The site on this target, a DUF6985 domain-containing protein from Lachnospiraceae, posed a problem of mixed chemistry. It was largely helical, with acidic and basic side chains lying among valines and a threonine. Covering nonpolar surface generally helps two proteins associate, but stripping water from a charged group is costly unless a polar partner replaces it, and here the two kinds of surface lay side by side.

The target sequence was: MNKIKMNIWGRDFDLPVMIKQFKGKEITDVQKDAVEKFVTCEKVVNEVKDDVEKYVIKNGLKDTGMDSVDNIFKYVIPKTISVPKAKKRVVAIMCNFKFDMEHGLAIVFEDEKLKKIGPQDIVL

The starting binder, a nanobody of 116 residues, was: QLQLVESGGGLVQAGGSMRLSCAASGSVSGYVMGWHRQAPGKQRELVAAIYSYGTNPDDSVKGRFTISRDNTKNTVYLQMNSLKVEDTAVYYCARYSVINSNSQYWGQGTQVTVSS

The predicted pose of the binder on its target:
Amino acid sequence: MNKIKMNIWGRDFDLPVMIKQFKGKEITDVQKDAVEKFVTCEKVVNEVKDDVEKYVIKNGLKDTGMDSVDNIFKYVIPKTISVPKAKKRVVAIMCNFKFDMEHGLAIVFEDEKLKKIGPQDIVL
Amino acid sequence: QLQLVESGGGLVQAGGSMRLSCAASGSVSGYVMGWHRQAPGKQRELVAAIYSYGTNPDDSVKGRFTISRDNTKNTVYLQMNSLKVEDTAVYYCARYSVINSNSQYWGQGTQVTVSS
């Protein structure tokens, strides 16, 4: 299984890479390029920490009476990397999310820039 | 068991040029290769990467540094031009995990010192 090693917000992860592939079809050159470029995106991933914290606050933490994140890993744990079939290079970090264990959290990058953060369903 | 050995570092005056080499004991073809640097008291940072069909220098070195490779010699290069004092660091070569590879390898580093 392909994995990407990355230090994310001060913790080391060894994340399995799940490349979307339809039966009888090869993964696309865009998907391959997306994986290659993402292995070198540690800086980009670390830079979005504040955006993920804002999402955590808005989508659960503020309902507990808190408005800041002291340890992001209490709420968000990266688990896998998903690479959907798309025209652009899309890579998502799929995470467990304390306030929605059923739908989780996805951090979606497009062309190595943050695109959106939401439930994992946004990566289909 | 892949070995990566950096060479070509040393002392250079600001505004000068230097080429680093990274000799690999195995293939560099078909892998993502990169140069990183670490200045004293700082975290290691990506300087430039080379992919199957392109390169990507970090914004801080764009236009000054060029990564390249010679697949027949299993060697990766970093051409550094218009060097600045802030480029002073230990430079490391890396071969990354990609599709069909679970291993990430690093060299021991080569010192680059840029004097004013």

Nothing was measured in the lab: every structure and every outcome was a computational prediction. Residues were numbered sequentially along each chain, without an antibody numbering scheme.

All three of the binder's complementarity-determining regions (CDRs) reached the target at the start: CDR1 through V32, CDR2 through Y51, S52 and Y53, and CDR3 through Y96, V98 and N100. Each mutant was built on, and compared with, the best design so far, called the incumbent.

## Mutant 1: Y51L

The binder's Y51, in CDR2, lay against target E36 and K37 and hydrogen-bonded to T40. With Y51L, the binder was predicted to bind the target less tightly.

The mutant could not be placed reliably on the target, so there were no new contacts to inspect. Leucine lacks both the ring and the hydroxyl, and may have covered this stretch of helix poorly. The starting design remained the incumbent.

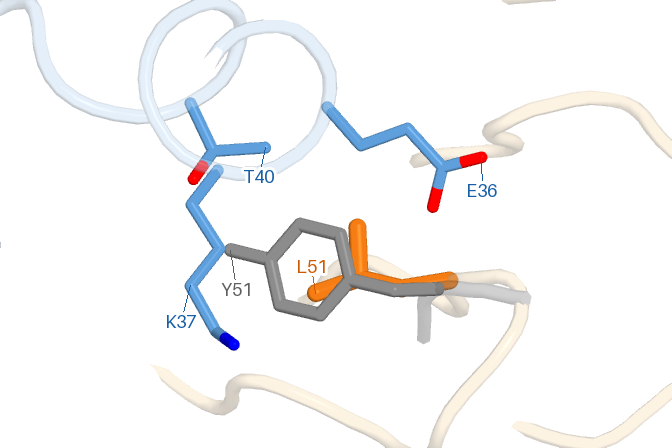
Y51L is shown beside target E36, K37 and T40, with the old side chain in gray, the new one in orange and target residues in blue. In every panel, a dashed line is a polar contact in that particular model; the text counts only contacts that most of the models share.

## Mutant 2: I99F

In the binder's CDR3, I99 only grazed target N2. Substituting phenylalanine made predicted binding stronger.

F99 settled against target I19, K32, V35 and E36, and the binder's Y51 gained packing against T40. The larger ring probably reached a nonpolar patch formed by I19, V35 and the carbon stems of the two charged residues. Lysine and glutamate are charged only at their tips, so the rest can serve as packing surface. I99F was carried forward.

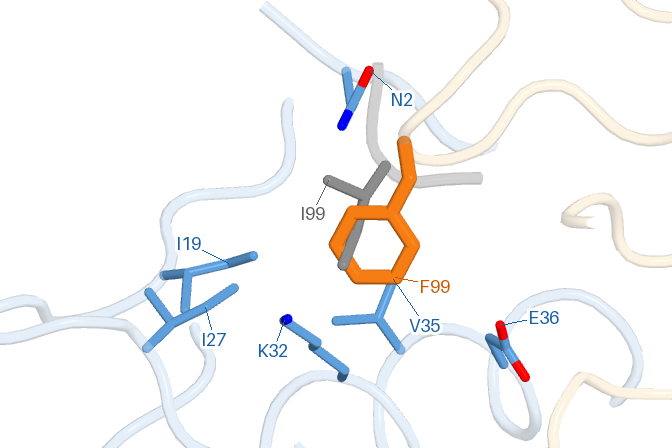
I99F is shown among target N2, I19, I27, K32, V35 and E36.

## Mutant 3: Y51F and Y53R

Two CDR2 tyrosines changed together: Y51, which contacted target E36, K37 and T40 and hydrogen-bonded to the last, and Y53, which by now only brushed D29. Following Y51F and Y53R, computed affinity increased relative to the incumbent.

F51 kept the same packing partners without the hydrogen bond, while R53 rested against target D29 and formed salt bridges with D29 and D33. A positive charge plausibly suited this acidic patch, but the gain could not be assigned to either substitution alone. Both were kept.

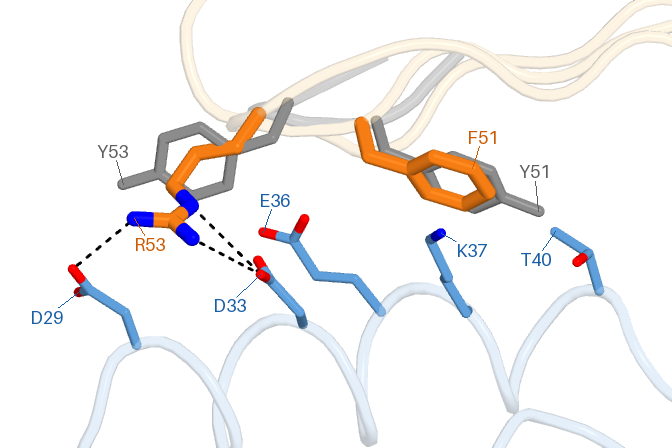
Y51F and Y53R appear with target D29, D33, E36, K37 and T40.

## Mutant 4: P57Y

The binder's P57, in CDR2, had no lasting contact with the target. Taken on its own, P57Y appeared to favor binding in the prediction.

Y57 had no lasting contact either, so the contacts did not explain the gain. Proline restricts the backbone, and replacing it may have let the loop sit more comfortably. This mutant became the incumbent.

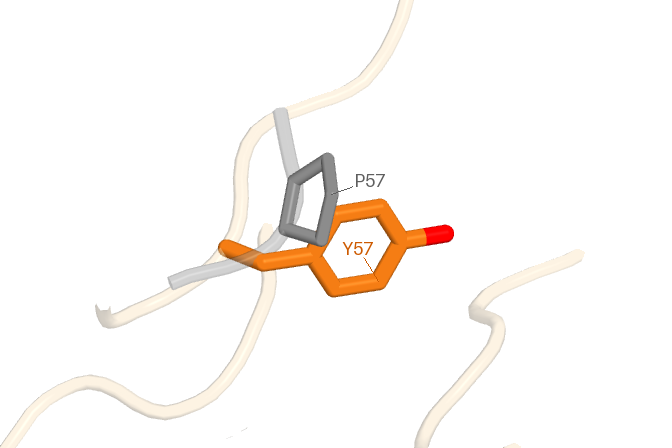
P57Y is shown with no target residue near enough to be drawn.

## Mutant 5: V98M and F99D

In CDR3, V98 leaned on target V39, and F99 contacted N2, I19, K32, V35 and E36. The combined effect of V98M and F99D on modelled binding was negative.

M98 spread across target V35, E36 and V39, but D99 made only glancing contact with N2 and K3. Losing the ring probably cost more than methionine could repay, although the two effects were not separated. Neither substitution was kept.

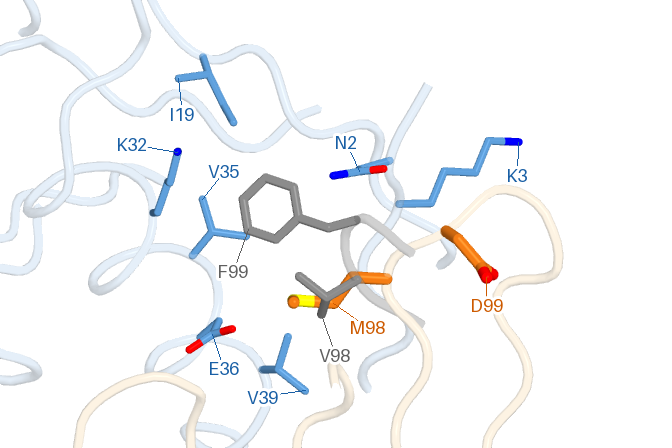
V98M and F99D appear with target N2, K3, I19, K32, V35, E36 and V39.

## Mutant 6: F99N

This substitution changed only the binder's F99, the ring lying on the patch around target I19 and V35. According to the prediction, the F99N mutant bound worse than the incumbent.

N99 merely skimmed target M1, N2 and K3, and the binder's V32 lost its contact with V39. Because asparagine is neutral, charge was not needed to produce a loss here. Isoleucine, aspartate and asparagine had all missed the patch, suggesting that it took a large nonpolar side chain to occupy it. F99 stayed.

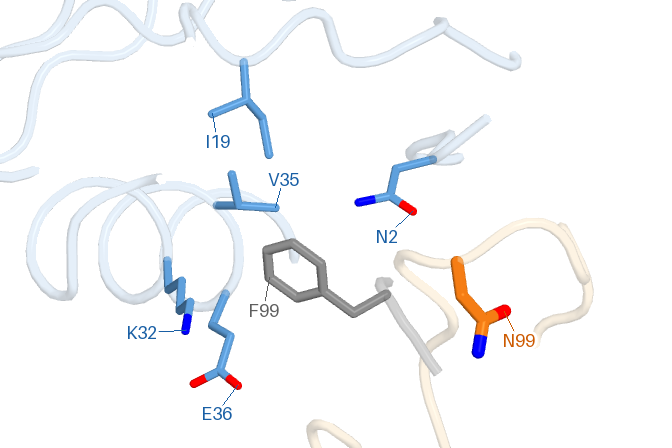
F99N is shown with target N2, I19, K32, V35 and E36.

## Mutant 7: S52L and Y96V

S52, in CDR2, held target E36 through both a backbone and a side-chain hydrogen bond, while Y96, in CDR3, covered V39 and T40. With S52L and Y96V, the binder was predicted to bind far less tightly.

No dependable bound arrangement emerged. Leucine offers no hydroxyl to a glutamate, and valine has much less reach than tyrosine, so either change, or both, could have been responsible. The incumbent stood.

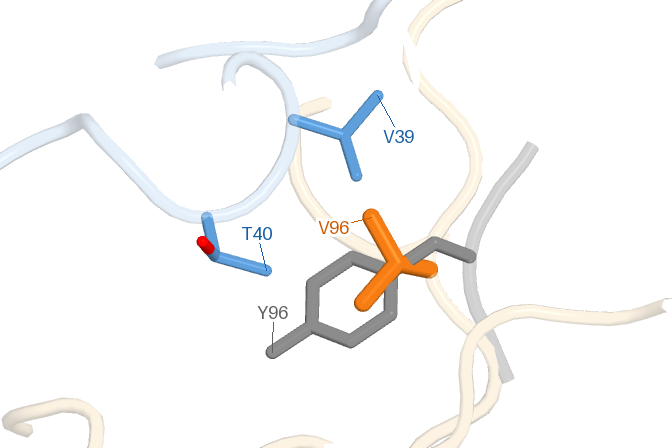
Y96V is shown near target V39 and T40, with the mutant laid onto the earlier design's pose.

## Mutant 8: F51E

The ring of the binder's F51 lay across target E36, K37 and T40. F51E made computed binding much weaker.

The mutant's position on the target was uncertain. Glutamate would have removed the ring and brought a negative charge near target E36, which nearby K37 apparently could not offset. Together with Y51L, this suggested a preference for an aromatic side chain, and F51 was retained.

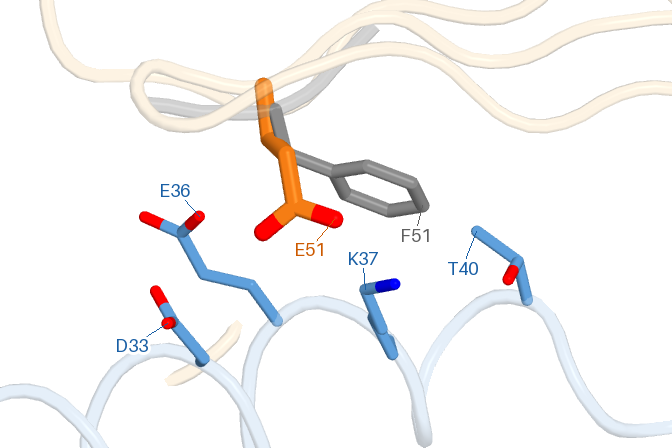
F51E is overlaid on the earlier design's pose, beside target D33, E36, K37 and T40.

## Mutant 9: R53Y and Y96L

The binder's R53 formed salt bridges with target D29 and D33, and its Y96 sat on V39 and T40. Following R53Y and Y96L, predicted affinity fell far below the incumbent's.

No trustworthy complex was obtained. Earlier designs had docked with tyrosine at position 53, which cast some suspicion on Y96L, but the lost charge could also have mattered. Both substitutions were discarded.

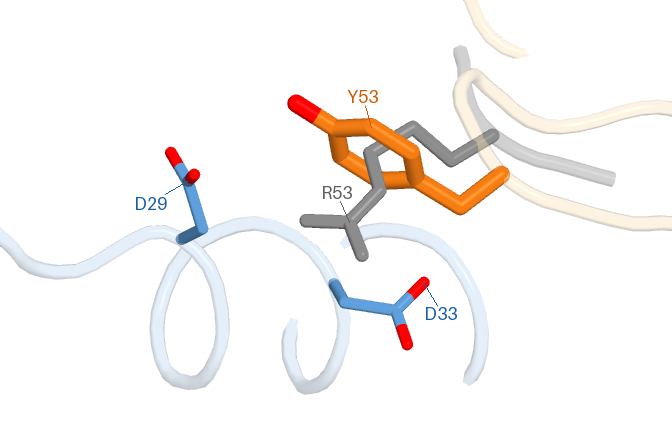
R53Y appears beside target D29 and D33.

## Mutant 10: V32R

The binder's V32, in CDR1, nestled against target E36 and V39. Taken on its own, V32R appeared to disfavor modelled binding strongly.

Arginine might have been expected to pair with E36, but the mutant found no convincing placement. A long, charged side chain probably could not fit where the compact valine had sat, whatever charge lay nearby. V32 was kept.

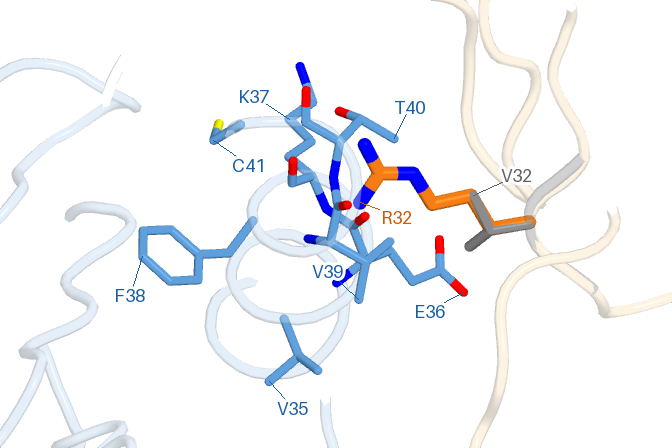
V32R is laid onto the earlier design's pose, alongside target residues V35 through C41.

## Mutant 11: Y96T

The binder's Y96, which spanned target V39 and T40, was now changed alone. The predicted effect of Y96T on binding was strongly negative.

T96 still touched target V39 but no longer packed against T40, and the binder's V32 also lost V39. This single substitution suggested that the large ring supported packing around both target residues, consistent with the double mutants carrying valine or leucine here. Y96 remained.

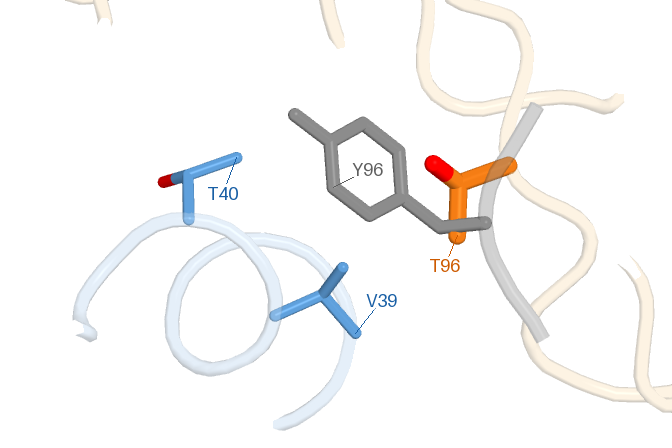
Y96T is shown against target V39 and T40.

## Mutant 12: S52D and Y57L

Within CDR2, S52 hydrogen-bonded to target E36, whereas Y57 had no persistent partner on the target. According to the prediction, the mutant carrying S52D and Y57L bound far worse than the incumbent.

D52 placed a negative charge close to E36, and L57 still made no regular contact. The binder's V32 lost target V39, and F51 and Y96 both lost T40, although N102 gained a contact with K3. Repulsion in place of hydrogen bonding was the likeliest cause, but position 57 had mattered before without touching the target, so Y57L may have contributed. Neither was adopted.

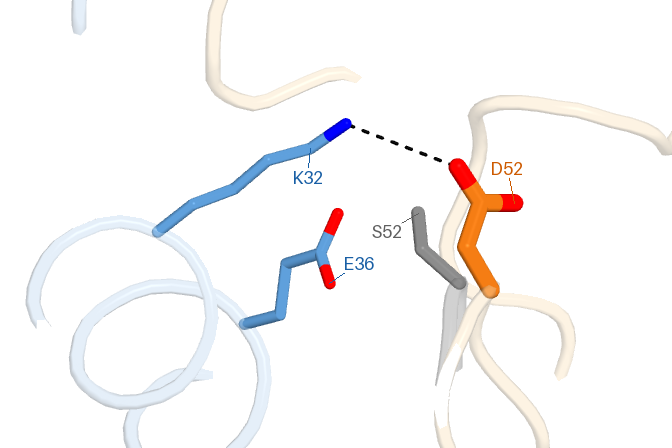
S52D appears with target K32 and E36.

## Mutant 13: R53K

The binder's R53 lay against target D29 and paired with the charges of D29 and D33. With R53K, the binder was expected to bind about as tightly as before.

K53 lost those salt bridges and only grazed target K37, while the binder's N100 gained a backbone hydrogen bond to N2. The salt bridges therefore seemed dispensable. A positive charge in the vicinity may have sufficed, or the new bond may have compensated. With no clear gain, R53 stayed.

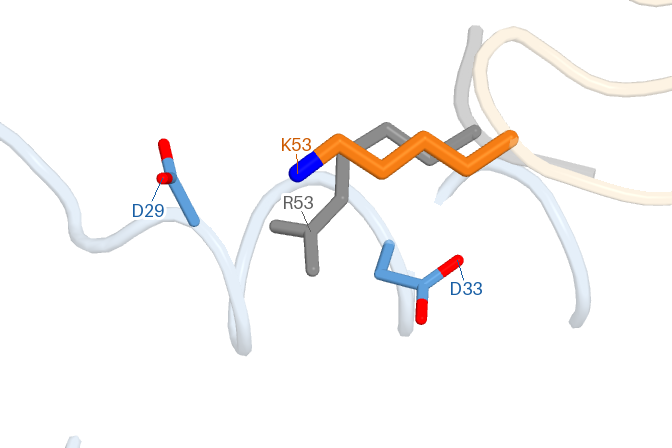
R53K is shown beside target D29 and D33.

## Mutant 14: V32F

Phenylalanine replaced the binder's V32, which sat against target E36 and V39. V32F made predicted binding much weaker.

The complex could not be modelled with confidence. Phenylalanine is nonpolar like valine, so bulk, the property it shares with arginine, was the probable difficulty. The incumbent was unchanged.

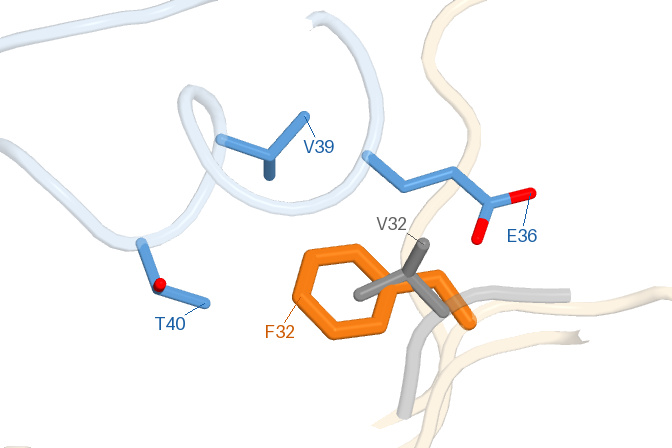
V32F appears with target E36, V39 and T40.

## Mutant 15: V32I

This substitution added just one carbon to the same CDR1 valine, beside target E36 and V39. Following V32I, computed affinity decreased sharply relative to the incumbent.

I32 kept both partners, but the binder's Y96 lost its packing against target T40. Even a small enlargement may have displaced neighboring parts of a tight interface, so a chemically conservative change was no guarantee of fit. Valine was again retained.

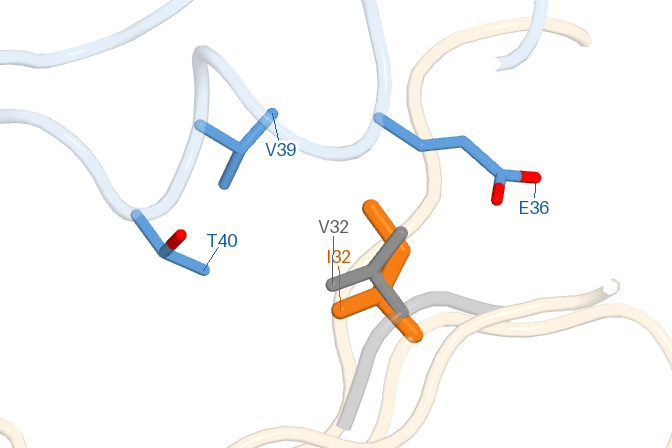
V32I is shown next to target E36, V39 and T40.

## Mutant 16: F51Y and S97W

F51, in CDR2, covered target E36, K37 and T40, while S97, in CDR3, hydrogen-bonded to the backbone of target K3. Taken together, F51Y and S97W appeared to disfavor binding in the prediction.

Y51 kept the packing and restored the hydrogen bond to T40, and W97 traded the K3 bond for contacts with target N2, V35 and V39. The binder's N100 gained a backbone hydrogen bond to N2, but its V32 and V98 both lost V39. Tryptophan may have crowded these valines aside, although its effect was not isolated. Neither substitution was kept.

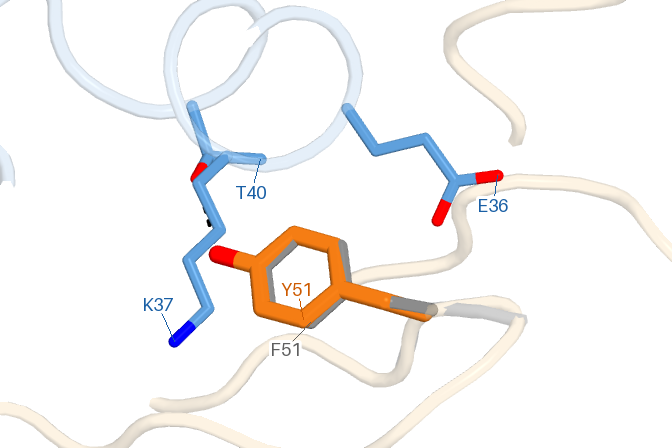
F51Y appears with target E36, K37 and T40.

## The final design

The best design carried Y51F, Y53R, P57Y and I99F. It was predicted to bind far better than the start, with moderate confidence in the modelled interface.

Its sequence was: QLQLVESGGGLVQAGGSMRLSCAASGSVSGYVMGWHRQAPGKQRELVAAIFSRGTNYDDSVKGRFTISRDNTKNTVYLQMNSLKVEDTAVYYCARYSVFNSNSQYWGQGTQVTVSS

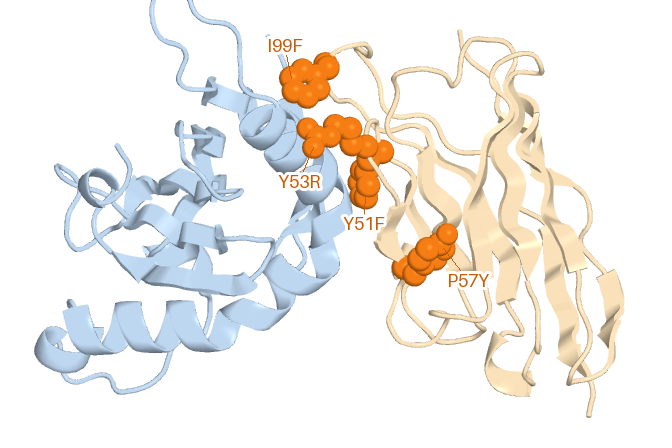
The whole final complex is shown with the target in pale blue, the binder in pale orange and the side chains that differ from the start as orange spheres.

The predictions favored a binder that fitted closely around target E36, V39 and T40. On the binder, that meant a compact valine at 32, an aromatic ring at 51 and tyrosine at 96, with V98 alongside and serine at 52 hydrogen-bonding to E36. Phenylalanine at 99 extended the packing to target I19 and V35, and serine at 97 held the backbone of K3. Arginine and lysine served about equally at 53, and tyrosine was preferred to proline at 57 for reasons the contacts left open.

The predictions argued against enlarging binder position 32, giving up the rings at 51, 96 or 99, or bringing negative charge near target E36. Less certainly, because they were tried only in double mutants, bulky residues at 52 and 97 also looked best avoided.